# A minibinder against a Vibrio vulnificus DUF6795 protein

A tyrosine sits on a strand of the target, the DUF6795 domain-containing protein of Vibrio vulnificus, in a site that also includes a largely hydrophobic loop and an acidic loop. The binder is an 89-residue helical minibinder. All structures and binding outcomes here are computed estimates, and none has been measured.

Target sequence: MDIFKQKTYDLTPKIHGRIFNHGILAANIEVTLEISALNDTKELKAYTNQNGEFFFEAVSISTIKTPSIFDPKMVSTSLSIKRDLEYKYLWRSYLPGYSIFTFMSENLSNLTCDINSKEKYFIFDAKKKDHDGYEVHTICDLHGALESGYIEN

Starting binder: MKIKEILKKVLKLVEKYLDDPDFVFKSTEEEIKQLRREIQRKGQHESPSLKNIAFLAFRILRGDDEDLDPEERRKIAKYVKVEIKKYLS

The two are predicted to dock like this:
């Protein structure tokens, strides 16, 4: 019976970030990684060290289940810190498919954020005519985007 | 915009898509871009079931999902329509 072979779905890459507070390295900041995919939500936590750095290992799911037609085939990724009853988002994306885009792995491997920065959108090239691109919301500085701007409230 | 208002707008678009054979989602149209952006901002904090509906709506609003054939798209749109109506009732 070959229809129940285990499949691995890559959700997020390795993450390496550094957090500043007004340009000063911020130690002991709790960072939450929330990933929703395949009708499941994972929540992981890390803390910045004395150099303001935090790390998450790559996350994947292995399962024998074939996703149903009603599976969104989207990976929701949220990397955040909570300050004074307010969330600050270091990465917020809804990306199609169960493979990791190059812009995601490249930016998340060296993420630089100041918690006092305003949230921005960045649009990455989908390499497809008349396509809006892939949008990420973040307070951090990202590279390789076609377009960026501040998110209006 | 609150999630309820976002879903009302999504519902109107989904109904138009289902009822009008000439209707096409244009992912670059500003209204559709704004709705996707709002879903991305607001959907994260919803209940698991409403989050799933928001994800499906987001997928439909892209309009160019190569892994989703037209019949599957219509089936998902019908499901989203029903679920939004339940939520709003």

Each candidate makes its swaps on the baseline, the best binder so far.

## The target's loops

R37H/R59F/R62Q on the binder: predicted binding far down against the baseline. In the baseline, R37 forms a salt bridge with target E135, while R59 and R62 hydrogen-bond to the backbone of the two target loops. The candidate has no reliable pose, so the loss of these arginine contacts is only a plausible cause.

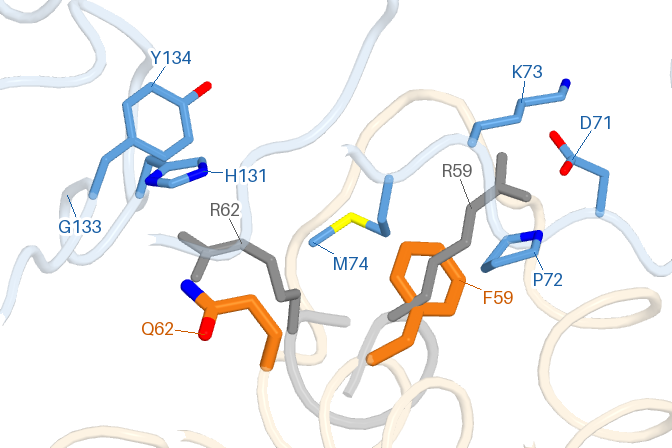
R59F and R62Q near target D71, P72 and H131, with old side chains gray, new ones orange and target residues blue. Only one of the repeated predictions is pictured each time, with dashes for its possible hydrogen bonds; a bond that most other predictions lack is treated as absent in the text.

The F58N/R62S/D64N variant is a drop, predicted to bind worse. Binder F58 rests against target M74 and Y94, R62 bonds to target H131 and G133, and D64 only grazes the target. No trustworthy pose emerges, but asparagine is probably a poor replacement for a ring on that nonpolar patch.

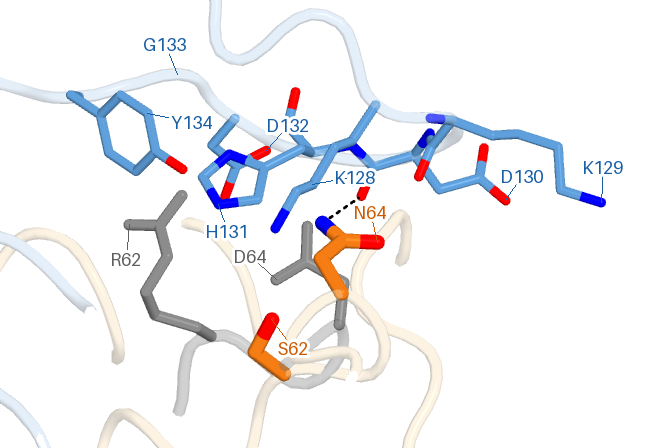
D64N and R62S beside target K128, H131 and G133.

The way I see it, H45L/L56I/R59L is a predicted loss for binding. Leucine side chains cannot reproduce the hydrogen bonds from H45 to target Y89 or from R59 to the target backbone. Isoleucine also changes the shape facing target P72, though the candidate's placement is uncertain.

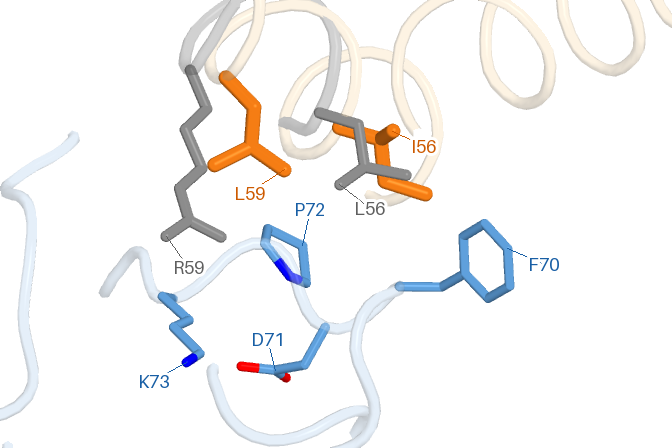
R59L and L56I, overlaid on the earlier pose, beside target F70, D71, P72 and K73.

## Helix 2 and the following loop

The modelled interaction of the T28E/Q44K/L56F variant loses much of its strength against the baseline. Binder T28 lies against target D130, where glutamate could be repelled. Q44 hydrogen-bonds to target S78, and L56 meets target P72, where a ring might crowd. Without a dependable pose, these remain guesses.

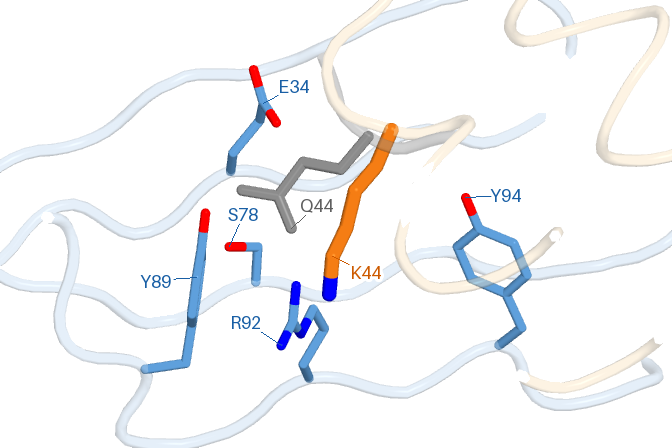
Q44K, overlaid on the earlier pose, near target S78, Y89 and R92.

With Q40F/R41W/L56S in place, the binder is predicted to underperform the baseline. The swaps remove the side chains that hydrogen-bond to the target backbone at R92 and E135 (Q40) and to target N153 (R41), and shrink the one against target P72. Where the new rings settle is unresolved.

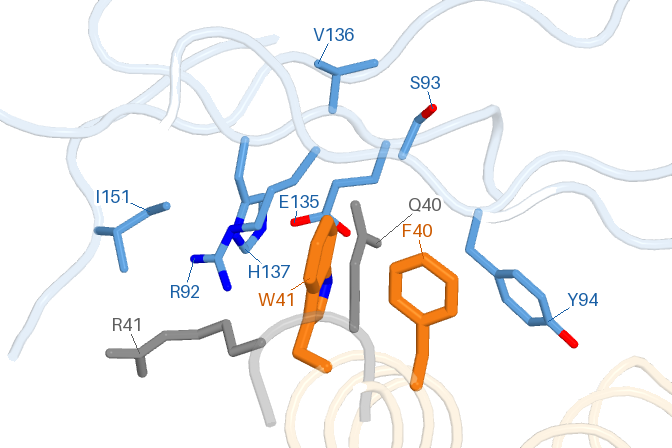
R41W and Q40F near target R92, E135, H137 and I151.

S27A/Q40L/Q44W likely makes a tighter binder, and becomes the baseline. Binder L40 trades glutamine's backbone hydrogen bonds for nonpolar contact with target Y94, while neither A27 nor W44 holds a consistent contact. The pose shifts: binder N52 gains a hydrogen bond to target Y94 and binder I76 reaches target I69, while binder R59 leaves target P72 and R62 loses its bond to target H131. The gain may come from this reseating as a whole.

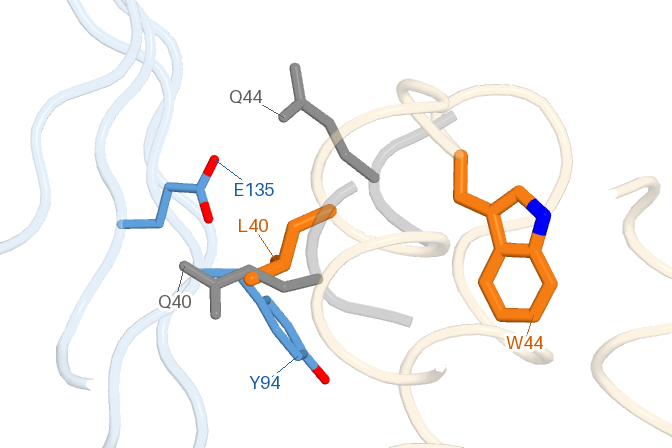
Q44W and Q40L near target Y94 and E135, with the old binder overlaid on the new pose.

K33A/R41M/I76L on the binder: computed binding sharply down. In the shifted baseline, K33 bonds to the backbone of target D130, R41 pairs with target E135, and I76 touches target I69 and F70. The candidate cannot be placed reliably, but stripping positive charges from an acidic region is a likely cost.

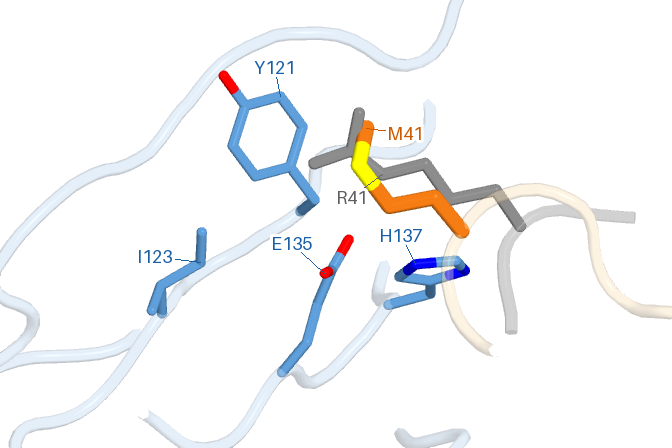
R41M beside target Y121, E135 and H137.

## Helix 3 and the surface around target Y94

The K33Q/F55Y/R62W variant is a drop, expected to bind far worse. Tyrosine adds a hydroxyl where F55 meets target M74 and Y94, glutamine removes a charge beside target D132, and tryptophan adds bulk at a marginal contact. With no settled pose, the contacts cannot say which matters.

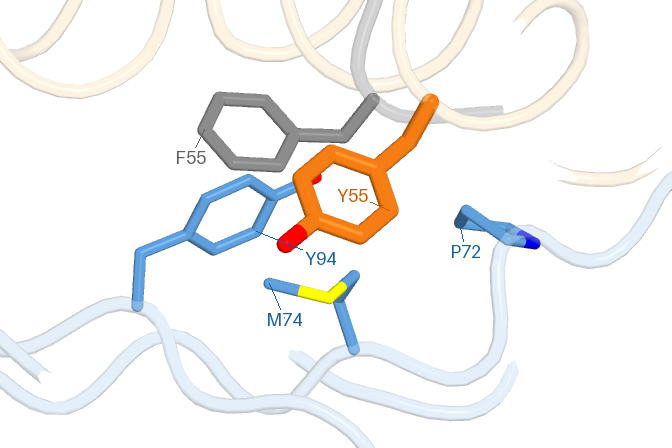
F55Y beside target P72, M74 and Y94.

As I read the prediction, E29N/R41T/F55W is a loss for binding. Binder T41 touches target I151 but gives up the E135 salt bridge and the contacts with Y121 and H137. Binder W55 keeps phenylalanine's partners, N29 makes no lasting contact, and H45 gains a bond to target Y89. Losing the arginine seems the likeliest cause.

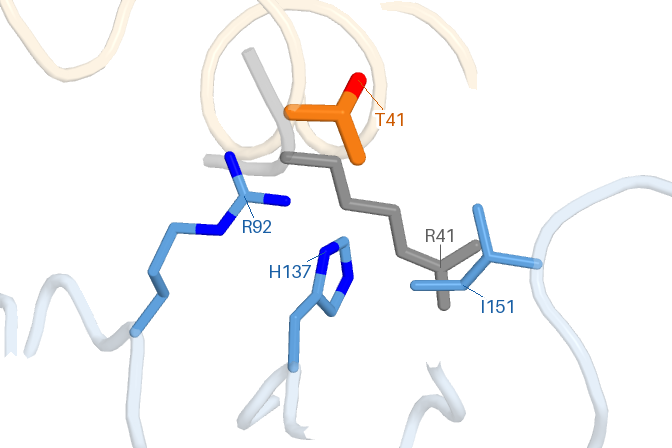
R41T near target R92, H137 and I151, with the old binder overlaid on the new pose.

The predicted interaction of the K33F/R59T/R62H variant weakens greatly against the baseline. Phenylalanine cannot make K33's hydrogen bond to target D130, and threonine is probably too short for R59's bond to the backbone of target D71. The candidate finds no convincing pose.

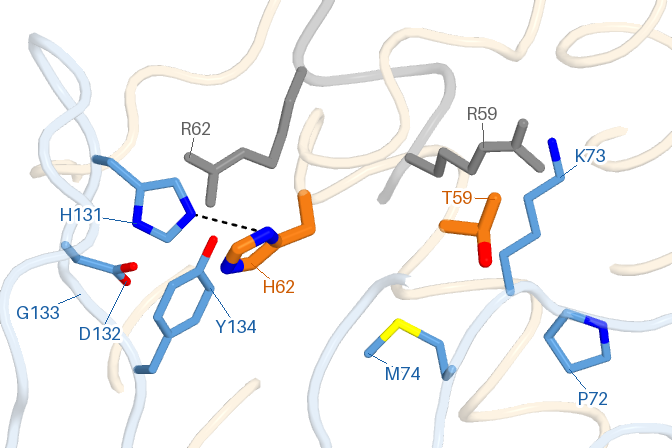
R59T and R62H near target K73, H131 and D132.

With K51M/N52L/K75F in place, the modelled binder underperforms the baseline. Binder M51 stays against target Y94 but loses the hydrogen bond to S76. Binder L52 loses the bond to target Y94 and only brushes P72. F75 adds contact with target F70, apparently too little to repay those losses.

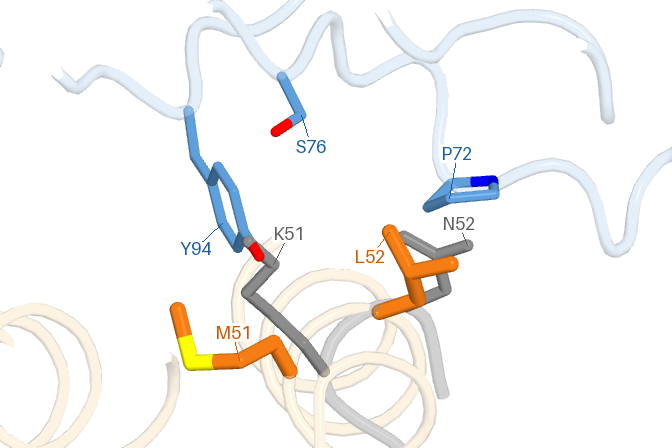
N52L and K51M beside target P72, S76 and Y94.

H45D/P48R/D64E likely tightens binding, and all of it carries forward. Where proline makes no regular contact, binder R48 forms a salt bridge with target E34 and a hydrogen bond to target S36. Binder D45 and E64 only skim the target, and K75 slips off target I69. The arginine's reach to the strands is the most plausible benefit, though it is not tested alone.

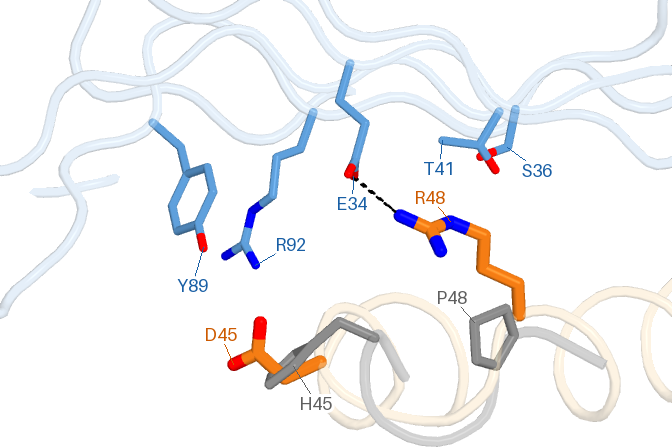
P48R and H45D near target E34, S36, Y89 and R92.

R36L/N52F/Y79F on the binder: predicted binding steeply down. The swaps remove R36's salt bridge with target D132, N52's side-chain bond to target Y94, and the hydroxyl from the ring against target F70. The pose is uncertain, but the result echoes the earlier nonpolar swap at position 52.

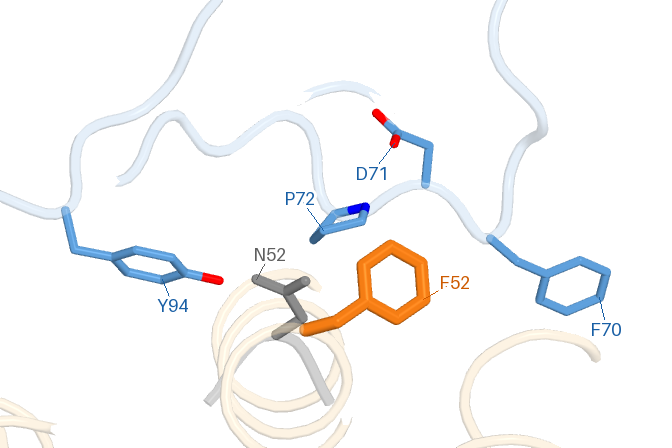
N52F, overlaid on the earlier pose, near target P72 and Y94.

## The target's strands and flanking loops

The L40H/R41L/E64F variant is a drop, computed to bind much worse. Binder position 40 moves from target Y94 to S93 and H137. Binder L41 keeps target H137 but loses the E135 salt bridge, binder W44 loses its own hold on H137, and F64 stays peripheral. Again, the charge pair appears important.

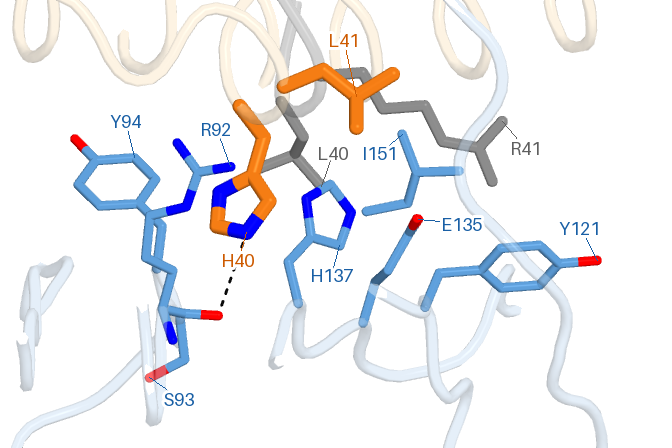
L40H and R41L near target S93, Y94, E135 and H137.

The way I see it, V24R/K33R/F55W is a predicted gain, and it becomes the baseline. Binder R33 adds a salt bridge with target D132, W55 sets a larger ring on target M74 and Y94, and R24 has no stable partner. Binder L56 and K75 pick up target P72 and I69 respectively, while L40 leaves target Y94. F55W also appears in a losing candidate, so it cannot simply take the credit.

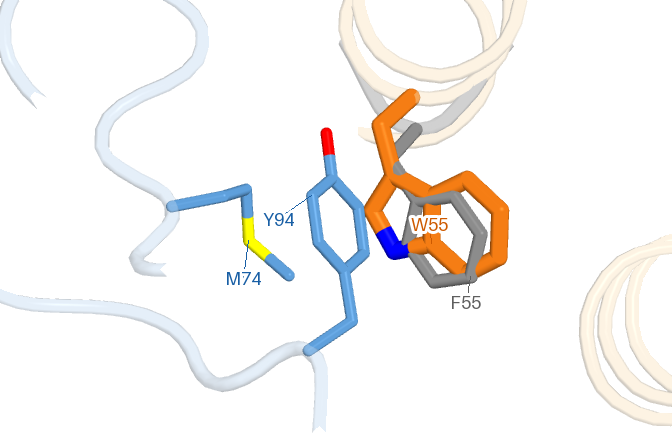
F55W beside target M74 and Y94.

The computed interaction of the K12E/I53L/L56S variant loses strength against the baseline. Binder L56 covers target F70 and P72, whereas serine scarcely reaches P72, and binder K75 loses target I69. Positions 12 and 53 do not engage the target, so lost hydrophobic contact is the likely cause, although effects on the binder's fold are possible.

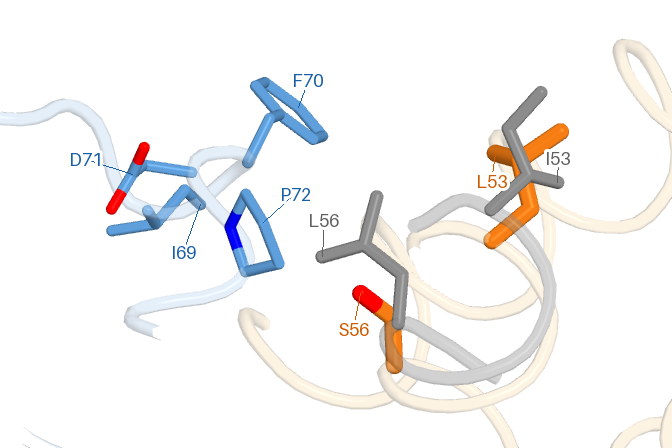
L56S and I53L with target I69, F70 and P72.

With W44Y/E64Q/I76V in place, the binder is expected to underperform the baseline. Binder W44 by now lies against target R92, S93 and H137. Tyrosine keeps those partners and adds hydrogen bonds to the target backbone, V76 still meets target I69 and F70, and Q64 stays uninvolved. The contacts do not explain this loss.

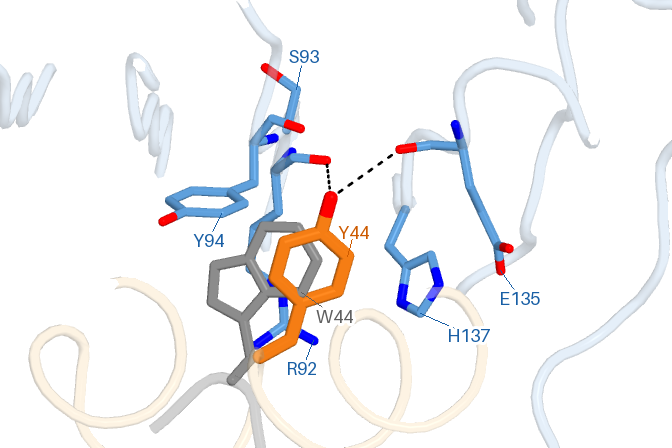
W44Y among target R92, S93, Y94, E135 and H137.

## The whole interface

The best design carries V24R/S27A/K33R/Q40L/Q44W/H45D/P48R/F55W/D64E. It is predicted to bind far better than the start, with moderate confidence in the modelled interface.

Final binder: MKIKEILKKVLKLVEKYLDDPDFRFKATEEEIRQLRREILRKGWDESRSLKNIAWLAFRILRGEDEDLDPEERRKIAKYVKVEIKKYLS

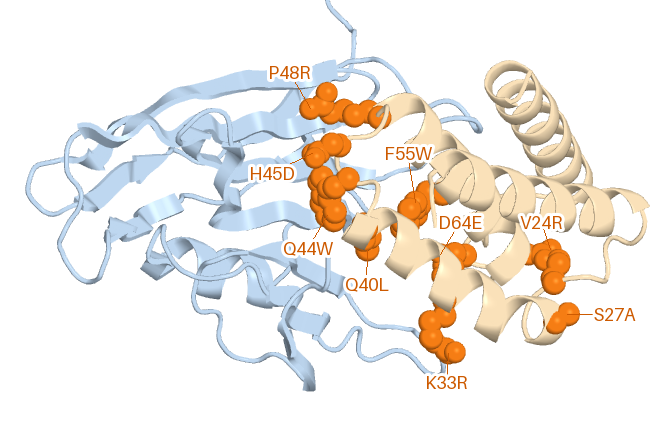
The final complex, with the target pale blue, the binder pale orange and side chains that differ from the start as orange spheres.

The predictions favor arginines at binder positions 33, 41 and 48, paired with target D132, E135 and E34 respectively, alongside binder D45, which ends up paired with target R92. Around target Y94, they favor a large aromatic at binder position 55 and a hydrogen-bonding asparagine at 52, with tryptophan at 44 against target H137. The target's I69, F70 and P72 suit hydrophobic cover from binder L56, I76 and Y79.

Because the swaps come in groups, each preference is an inference. The predictions argue against replacing binder R41 or R59 with neutral residues, removing the charge at 33, exchanging L56 for serine, or trading the hydrogen bonds at 51 and 52 for nonpolar bulk.